# Mutating a minibinder against a bacterial cupin

The target is a bacterial cupin.

Target sequence: MSGPLAAQEAKVTELLSKDLTNLPGKEGLMITVEYPPGSSDPIHRHKAHAFVYVLEGSVVMQVRGGKQVTLTPGQTFYEGPDDVHVVGRNASGTKPAKFVVFLVKDKGAPVVVPAQ

Starting minibinder: GIPVYQVKLTPEEREAVIAKLKSDPDLLASTTFEGKSRPEIYARMYSVRRDGNVYNFYIWPNGTLEYFYMTEEEYEREQQ

In silico complex, binder last:
């Protein structure tokens, strides 16, 4: 069993969720995502408005049809309900990265769904 | 859009599939949830190269497995 596979797994932690009472049926969800060195996310989408803020390290992000960007702490990214997240990876093979995501989504809906 | 396929797994099948994907030498990407607050809304995700394709798997706690695949060439174009 290879050790590099264990180090590649992106890790999602829920921080906060709240019903958005002025937006019936919607919730706000705040998570952090930690990318170990060299890790990548599978292709996915959110049925949500997702706002990213980088906390640590450097990440490469791209939605299908958009520009690939490298983000450092303090920089942001947005993906909307129709966007497919095609690239999400740590830009570094040696240092971890971390970012926070705030999502506006339907209450109880999955955080990610398969790309369509 | 790209077709999405769905399979329902028993608990035993789910654990076996996860173990197999995590140890696959052709695993390209994966995501897990480390927390206990609302596990039901978080999928484990895996991208695996297999037979000239890349398969993207999404596995929920209730045993639902969803996936779609693309050619390796298509995948590489999107990853740049």
């Amino acid at each position: 069993m290879s050790g590099p596979l264990a180090a590649q797994e992106a890790k999602v932690t829920e921080l906060l969720s709240k019903d958005l009472t002025n937006l019936p049926g919607k919730e706000g969800l705040m998570i952090t995502v930690e990318y170990p060195p060299g890790s990548s996310d599978p292709i996915h989408r959110h049925k949500a408005h997702a706002f990213v803020y980088v906390l640590e390290g450097s990440v490469v992000m791209q939605v299908r049809g958009g520009k690939q960007v490298t983000l450092t702490p303090g920089q942001t990214f947005y993906e909307g309900p129709d966007d497919v997240h095609v690239v999400g990876r740590n830009a570094s093979g040696t240092k971890p990265a971390k970012f926070v995501v705030f999502l506006v989504k339907d209450k109880g809906a999955p955080v990610v769904v398969p790309a369509q | 859009g790209i077709p999405v396929y769905q399979v329902k797994l028993t608990p035993e099948e789910r654990e076996a599939v996860i173990a197999k994907l995590k140890s696959d030498p052709d695993l390209l990407a994966s995501t897990t949830f480390e927390g206990k607050s609302r596990p039901e809304i978080y999928a484990r995700m895996y991208s695996v190269r297999r037979d000239g394709n890349v398969y993207n798997f999404y596995i929920w706690p209730n045993g639902t497995l969803e996936y779609f695949y693309m050619t390796e060439e298509e995948y590489e174009r999107e990853q740049q």

Every structure and binding outcome described here was computed, not measured.

## 1. A29L and R38E

The first variant, A29L with R38E, was predicted to bind far worse than the starting design, which remained the baseline. On the binder's second strand, L29 lay against the target's S40, D41 and P42, as alanine had. The loop residue R38, however, had formed a salt bridge with the target's E27, and glutamate replaced that attraction with neighbouring negative charges. Repulsion was a plausible cause, though the bulkier leucine could have contributed.

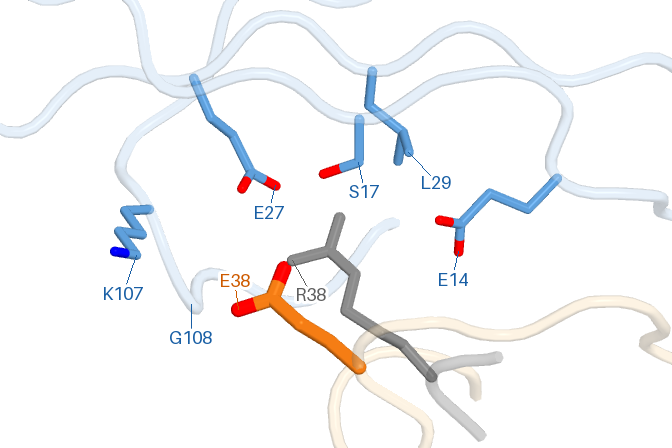
R38E beside target residues E14, S17, E27 and L29, with the old side chain in gray, the new one in orange and the target's residues in blue. Throughout, dashed lines are the polar contacts of just the one model drawn; a bond that most other predictions lack is treated as absent in the text.

## 2. G1S and D24S

With G1S and D24S, computed binding went up, and this variant became the baseline. Neither loop serine held a steady contact with the target. Elsewhere, the binder's K22 met the target's E9, M70 settled against I43, and the backbone of Q80 hydrogen-bonded to Q68. Any benefit of the serines was apparently indirect.

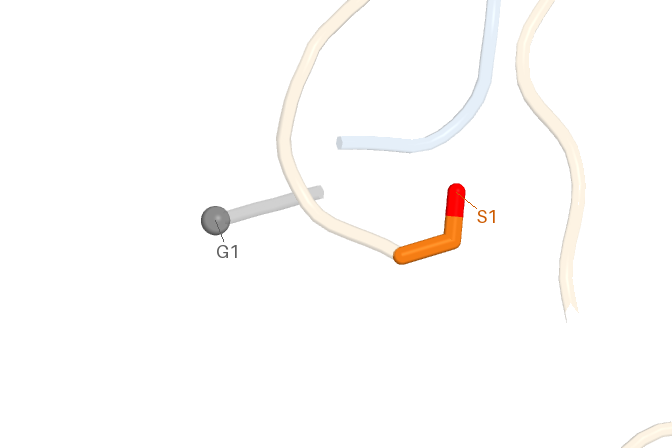
G1S, with the old binder laid onto the new pose and no target residue near enough to draw.

## 3. T32V and E66L

T32V and E66L left predicted binding about the same, so neither was kept. Position 32, on the second strand, paired with the target's A10 and V12 through backbone hydrogen bonds. Valine, shaped much like threonine, preserved that pairing and the contact with the target's E9, but lost K11. On the fifth strand, L66 rested against the target's P114 just as glutamate had.

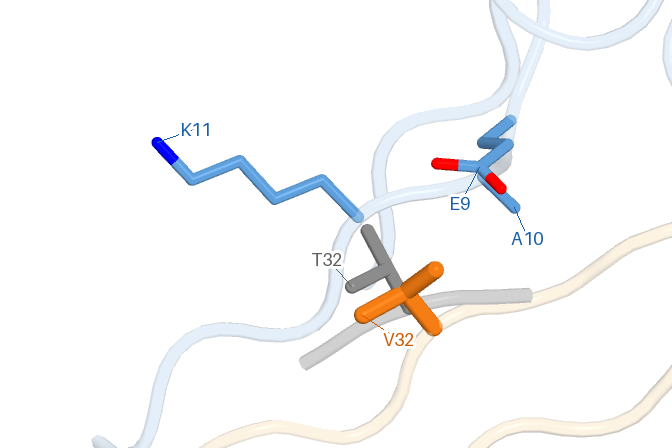
T32V next to the target's E9, A10 and K11.

## 4. K22R and Y42V

Computed binding fell sharply with K22R and Y42V, and the baseline stood. In the binder's first helix, R22 made a salt bridge with the target's E9. The loop residue Y42 had touched the target's V12 and V111 and hydrogen-bonded to E14, whereas the shorter valine kept none of this. The whole pose also shifted, making the loss hard to assign to either mutation.

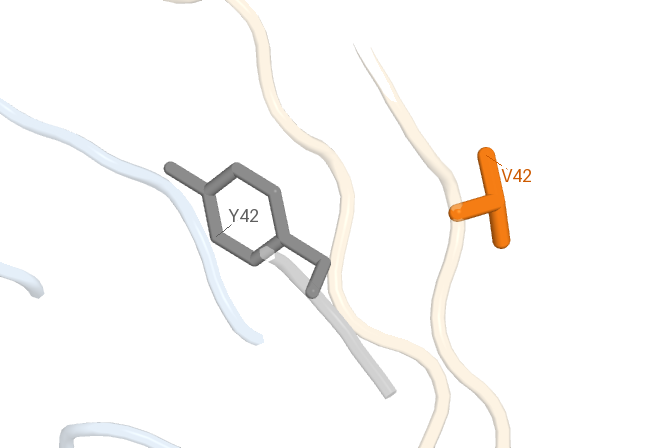
Y42V, with the old binder laid onto the new pose and no target residue within drawing range.

## 5. I2L and F33Y

The variant carrying I2L and F33Y was predicted to bind better and became the baseline. Near the binder's N-terminus, L2 only grazed the target's Q116. On the second strand, tyrosine retained phenylalanine's contact with the target's V12, adding a hydroxyl to the same aromatic ring. These small differences offered no clear explanation for the gain.

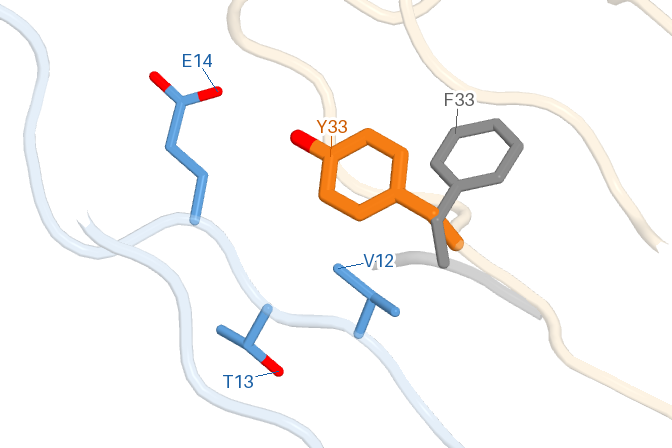
F33Y alongside the target's V12, T13 and E14.

## 6. K22R and T32V

Combining K22R with T32V raised computed binding, and both were carried forward. In this baseline, K22 already formed a salt bridge with the target's E9. The longer arginine kept it and also reached the target's A6. V32 preserved the backbone pairing, and its branched side chain generally suits strands. Both mutations had appeared before without a gain, so their effects seemed to depend on the surrounding sequence.

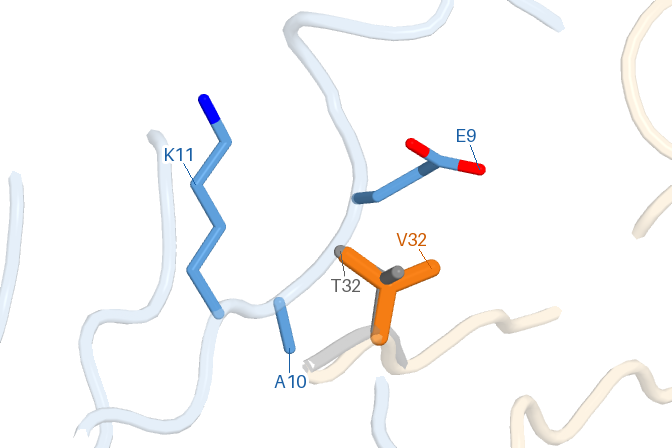
T32V with target residues E9, A10 and K11.

## 7. L27Q and E66D

L27Q and E66D made little difference to predicted binding and were not retained. The binder's loop residue 27 went from no steady contact to brushing the target's L5. Aspartate at position 66, though shorter than glutamate, still reached the target's P114, suggesting some freedom in side-chain length there.

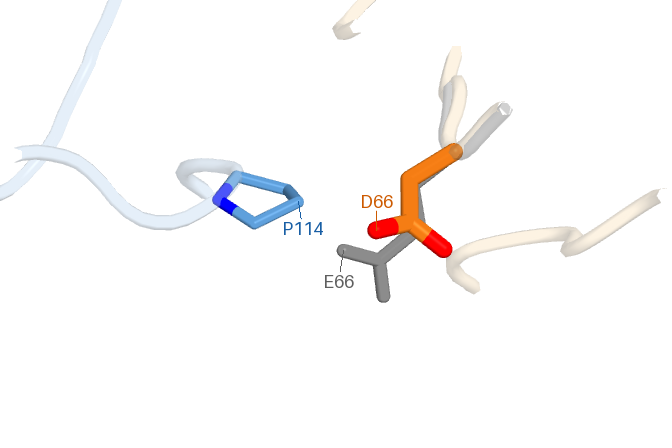
E66D beside the target's P114.

## 8. S47Y and Y58I

S47Y with Y58I was predicted to bind much worse, leaving the baseline in place. On the third strand, Y47 pressed against the target's P42 and I43, which serine had hardly reached, and hydrogen-bonded to the I43 backbone. The binder's Y58, on the fourth strand, had bonded to that same backbone. Isoleucine, lacking a hydroxyl, kept only the contact with the target's P114. The new tyrosine may have been a poor substitute for the old one, or may itself have crowded the site.

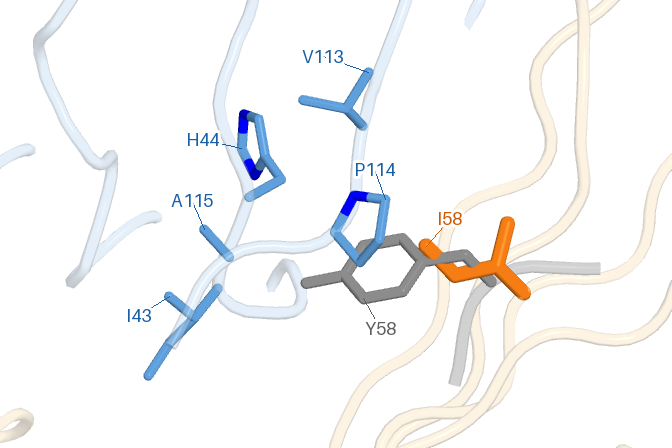
Y58I among the target's I43, H44, V113, P114 and A115.

## 9. Y42V and E66M

Computed binding held roughly steady with Y42V and E66M, and the baseline was unchanged. V42 again gave up tyrosine's contacts with the target's V12, E14 and V111, while M66 stayed against P114. The binder's E40 gained contacts with the target's G108 and A109, perhaps compensating. Unlike variant 4, this result suggested that Y42 could be dispensable in some settings.

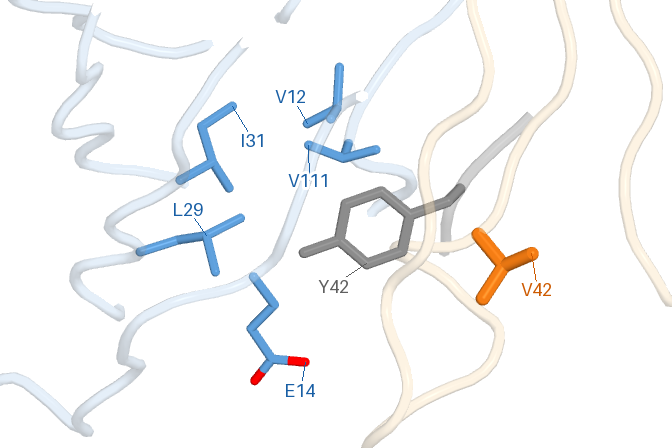
Y42V near target residues V12, E14, L29, I31 and V111.

## 10. Y33S and Y42D

Y33S and Y42D sent computed binding far down and were discarded. S33 still touched the target's V12 but no longer T13, and D42 had no steady contact. Since valine had been tolerated at position 42 in variant 9, losing that tyrosine seemed an incomplete explanation. Removing both rings from around the target's V12, or introducing a negative charge near its E14, might have done the damage.

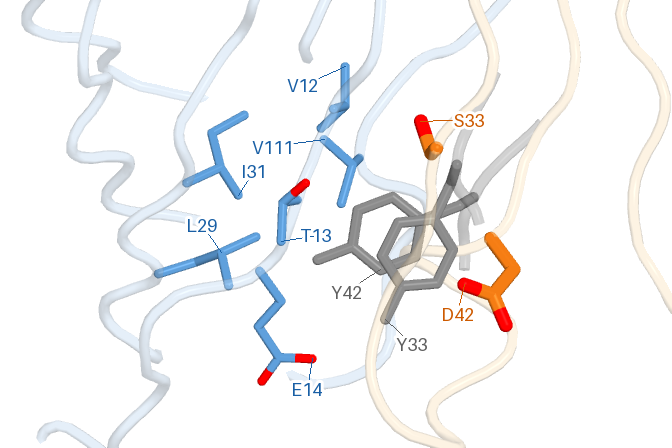
Y42D and Y33S with the target's V12, T13, E14, L29, I31 and V111.

## 11. S47V and E66I

The S47V and E66I variant was predicted to bind worse, so the baseline stayed. V47 made firmer contact with the target's P42, and I66 remained on P114, but the binder's V4 lost its own contact with P114. Position 66 had accepted several replacements, which cast some suspicion on enlarging S47, although isoleucine's branching could also have mattered.

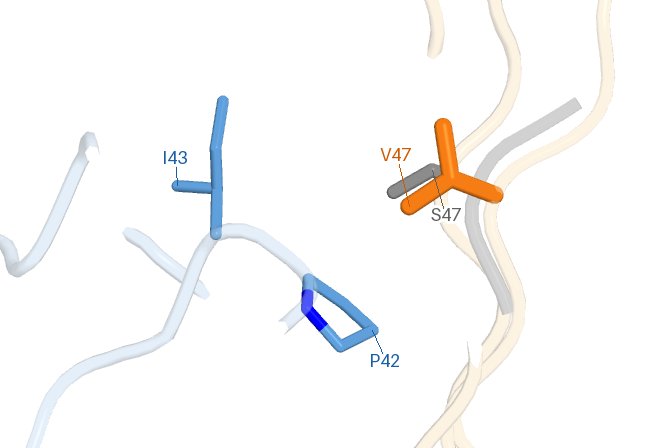
S47V facing the target's P42 and I43.

## 12. R38E and Y58W

A large drop in computed binding followed R38E and Y58W, and neither was kept. In this baseline, R38 formed salt bridges with the target's E14 and E27. Glutamate lost them and sat near the like-charged E27, though it gained a hydrogen bond to the target's G108 backbone. W58 spread across the target's H44, V113 and P114 but dropped the hydrogen bond to I43. Either loss of polar pairing could have been costly.

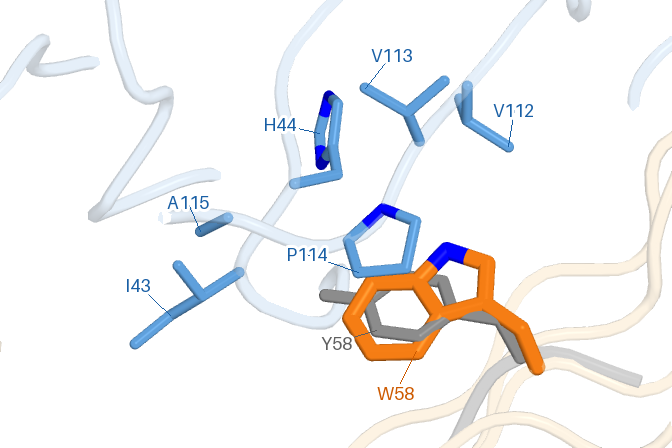
Y58W amid target residues I43, H44 and V112 through A115.

## 13. L2A and R22K

Predicted binding was essentially unchanged by L2A and R22K, so the baseline held. A2 skimmed the target's Q116 as leucine had. K22 lost arginine's contact with the target's A6 and its salt bridge with E9. Those interactions therefore looked optional, which argued against crediting arginine alone for the gain in variant 6.

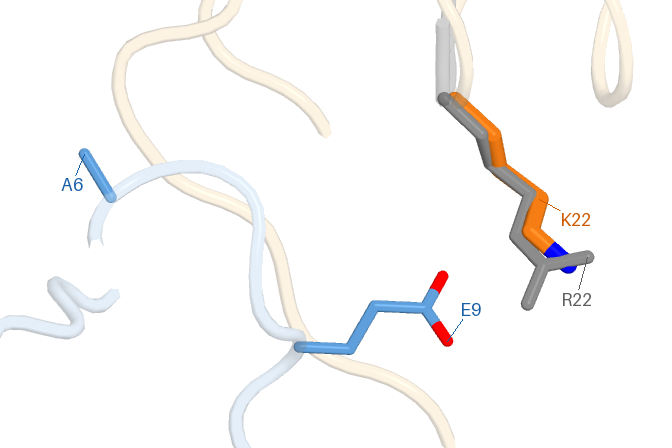
R22K near the target's A6 and E9.

## 14. V32L and M70W

With V32L and M70W, the binder was predicted to bind far worse, and both mutations were dropped. L32 maintained the backbone pairing with the target's A10 and V12. On the fifth strand, W70 kept methionine's contact with the target's I43 and added a hydrogen bond to the Q116 backbone. The mutated residues' contacts did not explain the decline, though elsewhere the binder's R44 lost its salt bridge with the target's E9.

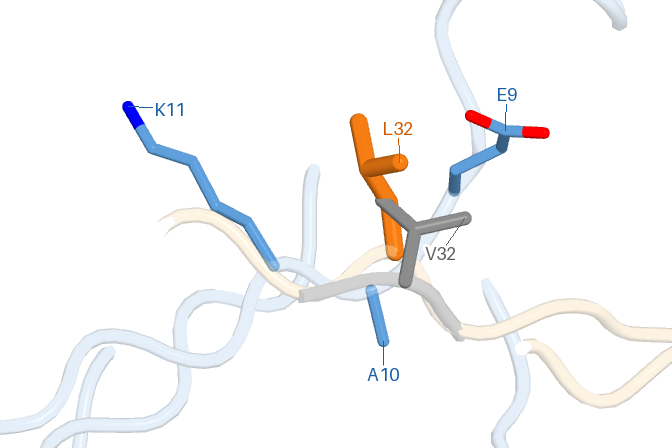
V32L beside the target's E9, A10 and K11.

## 15. V4I and R38I

V4I and R38I lowered computed binding steeply and were not adopted. In the binder's N-terminal loop, I4 kept the contact with the target's P114 and extended to Q116. I38 only brushed the target's E14 and S17, with no charge to pair with E14 or E27. Together with the R38E variants, this suggested that losing the positive charge was harmful even without added repulsion.

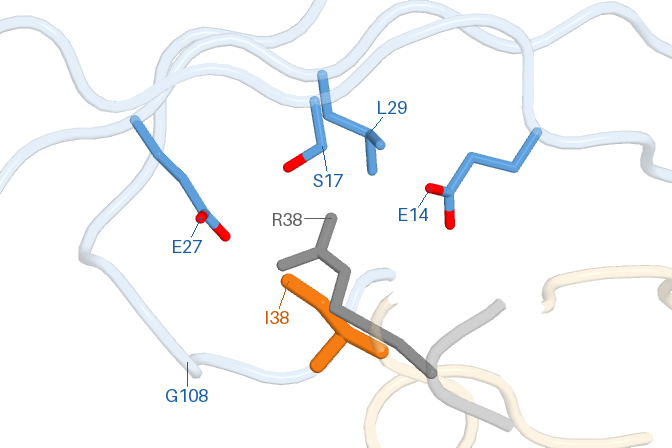
R38I with target residues E14, S17, E27, L29 and G108.

## 16. L2K and W60L

Computed binding went down with L2K and W60L, leaving the baseline as it was. K2 stayed at the fringe, grazing the target's Q116. On the fourth strand, W60 had rested on the target's P110, and the smaller leucine lost that contact. Aromatic rings often stack well on proline, making W60L the likelier cause.

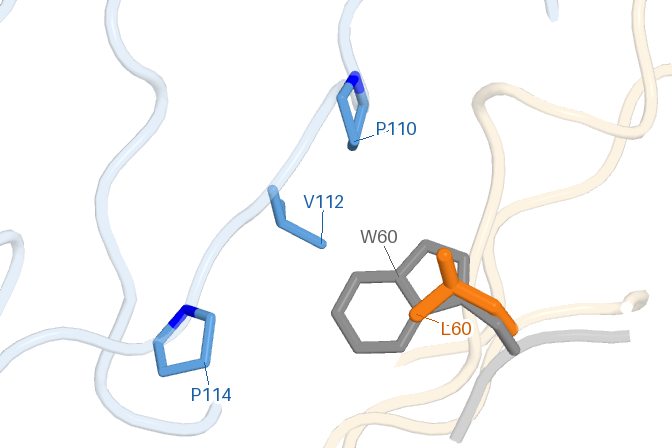
W60L near the target's P110, V112 and P114.

## 17. S1Q and Y58W

S1Q paired with Y58W was predicted to bind much worse, and the baseline was retained. At the binder's N-terminus, Q1 touched the target's Q116 as serine had. W58 again covered the target's H44, V113 and P114 at the expense of the hydrogen bond to I43. With so little changing at position 1, the result pointed to the value of tyrosine's size and hydroxyl.

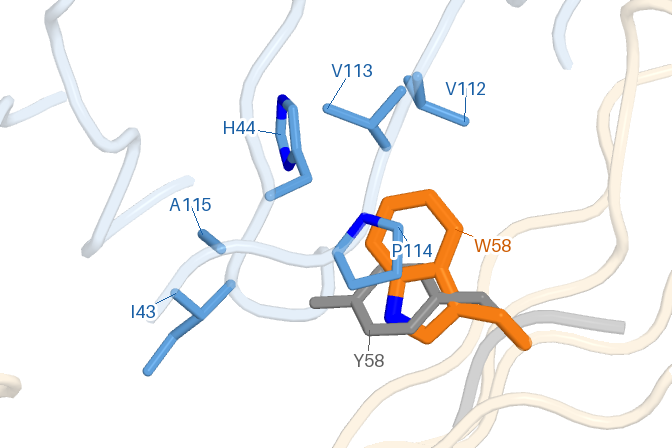
Y58W against the target's I43, H44 and V112 through A115.

## The final design

Variant 6 was the best overall, carrying G1S, I2L, K22R, D24S, T32V and F33Y. It was predicted to bind far better than the starting design, with a confidently modelled interface.

Final sequence: SLPVYQVKLTPEEREAVIAKLRSSPDLLASTVYEGKSRPEIYARMYSVRRDGNVYNFYIWPNGTLEYFYMTEEEYEREQQ

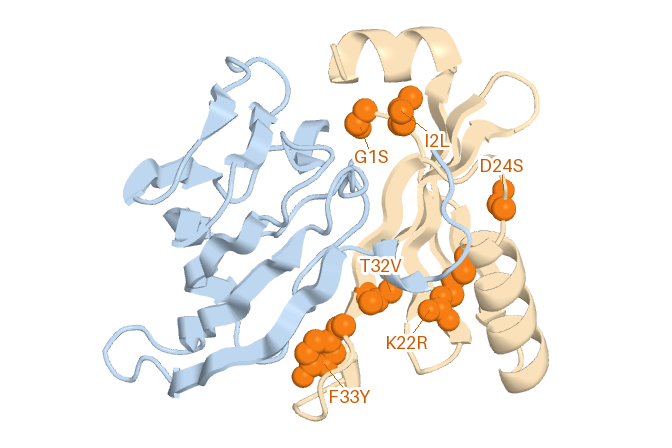
The final complex, with the target in pale blue, the binder in pale orange and the side chains that differ from the start as orange spheres.

## What this target wants

Mutations came in pairs, so preferences at single positions remain inferences. The predictions favored a binder strand at positions 30 to 32 paired with the target's backbone at A10, V12 and S40, with valine or threonine at 32 and an aromatic ring at 33 against the target's V12.

The most consistent signals were arginine at binder position 38, facing the target's E14 and E27, and tyrosine at 58, spanning the target's I43 backbone and P114. Every variant replacing either had much lower computed binding. Tryptophan at 60 appeared to suit the target's P110, and tyrosine was the safer choice at 42. The binder's I41, M45 and F68 supplied further nonpolar contacts but were never varied.

Binder positions 2 and 66 looked fairly tolerant, and 22 accepted lysine or arginine. The predictions argued against acidic residues at 38 or 42 and, more tentatively, against bulkier ones at 32, 47 or 70. Extra contact from a larger side chain was no guarantee of better predicted binding.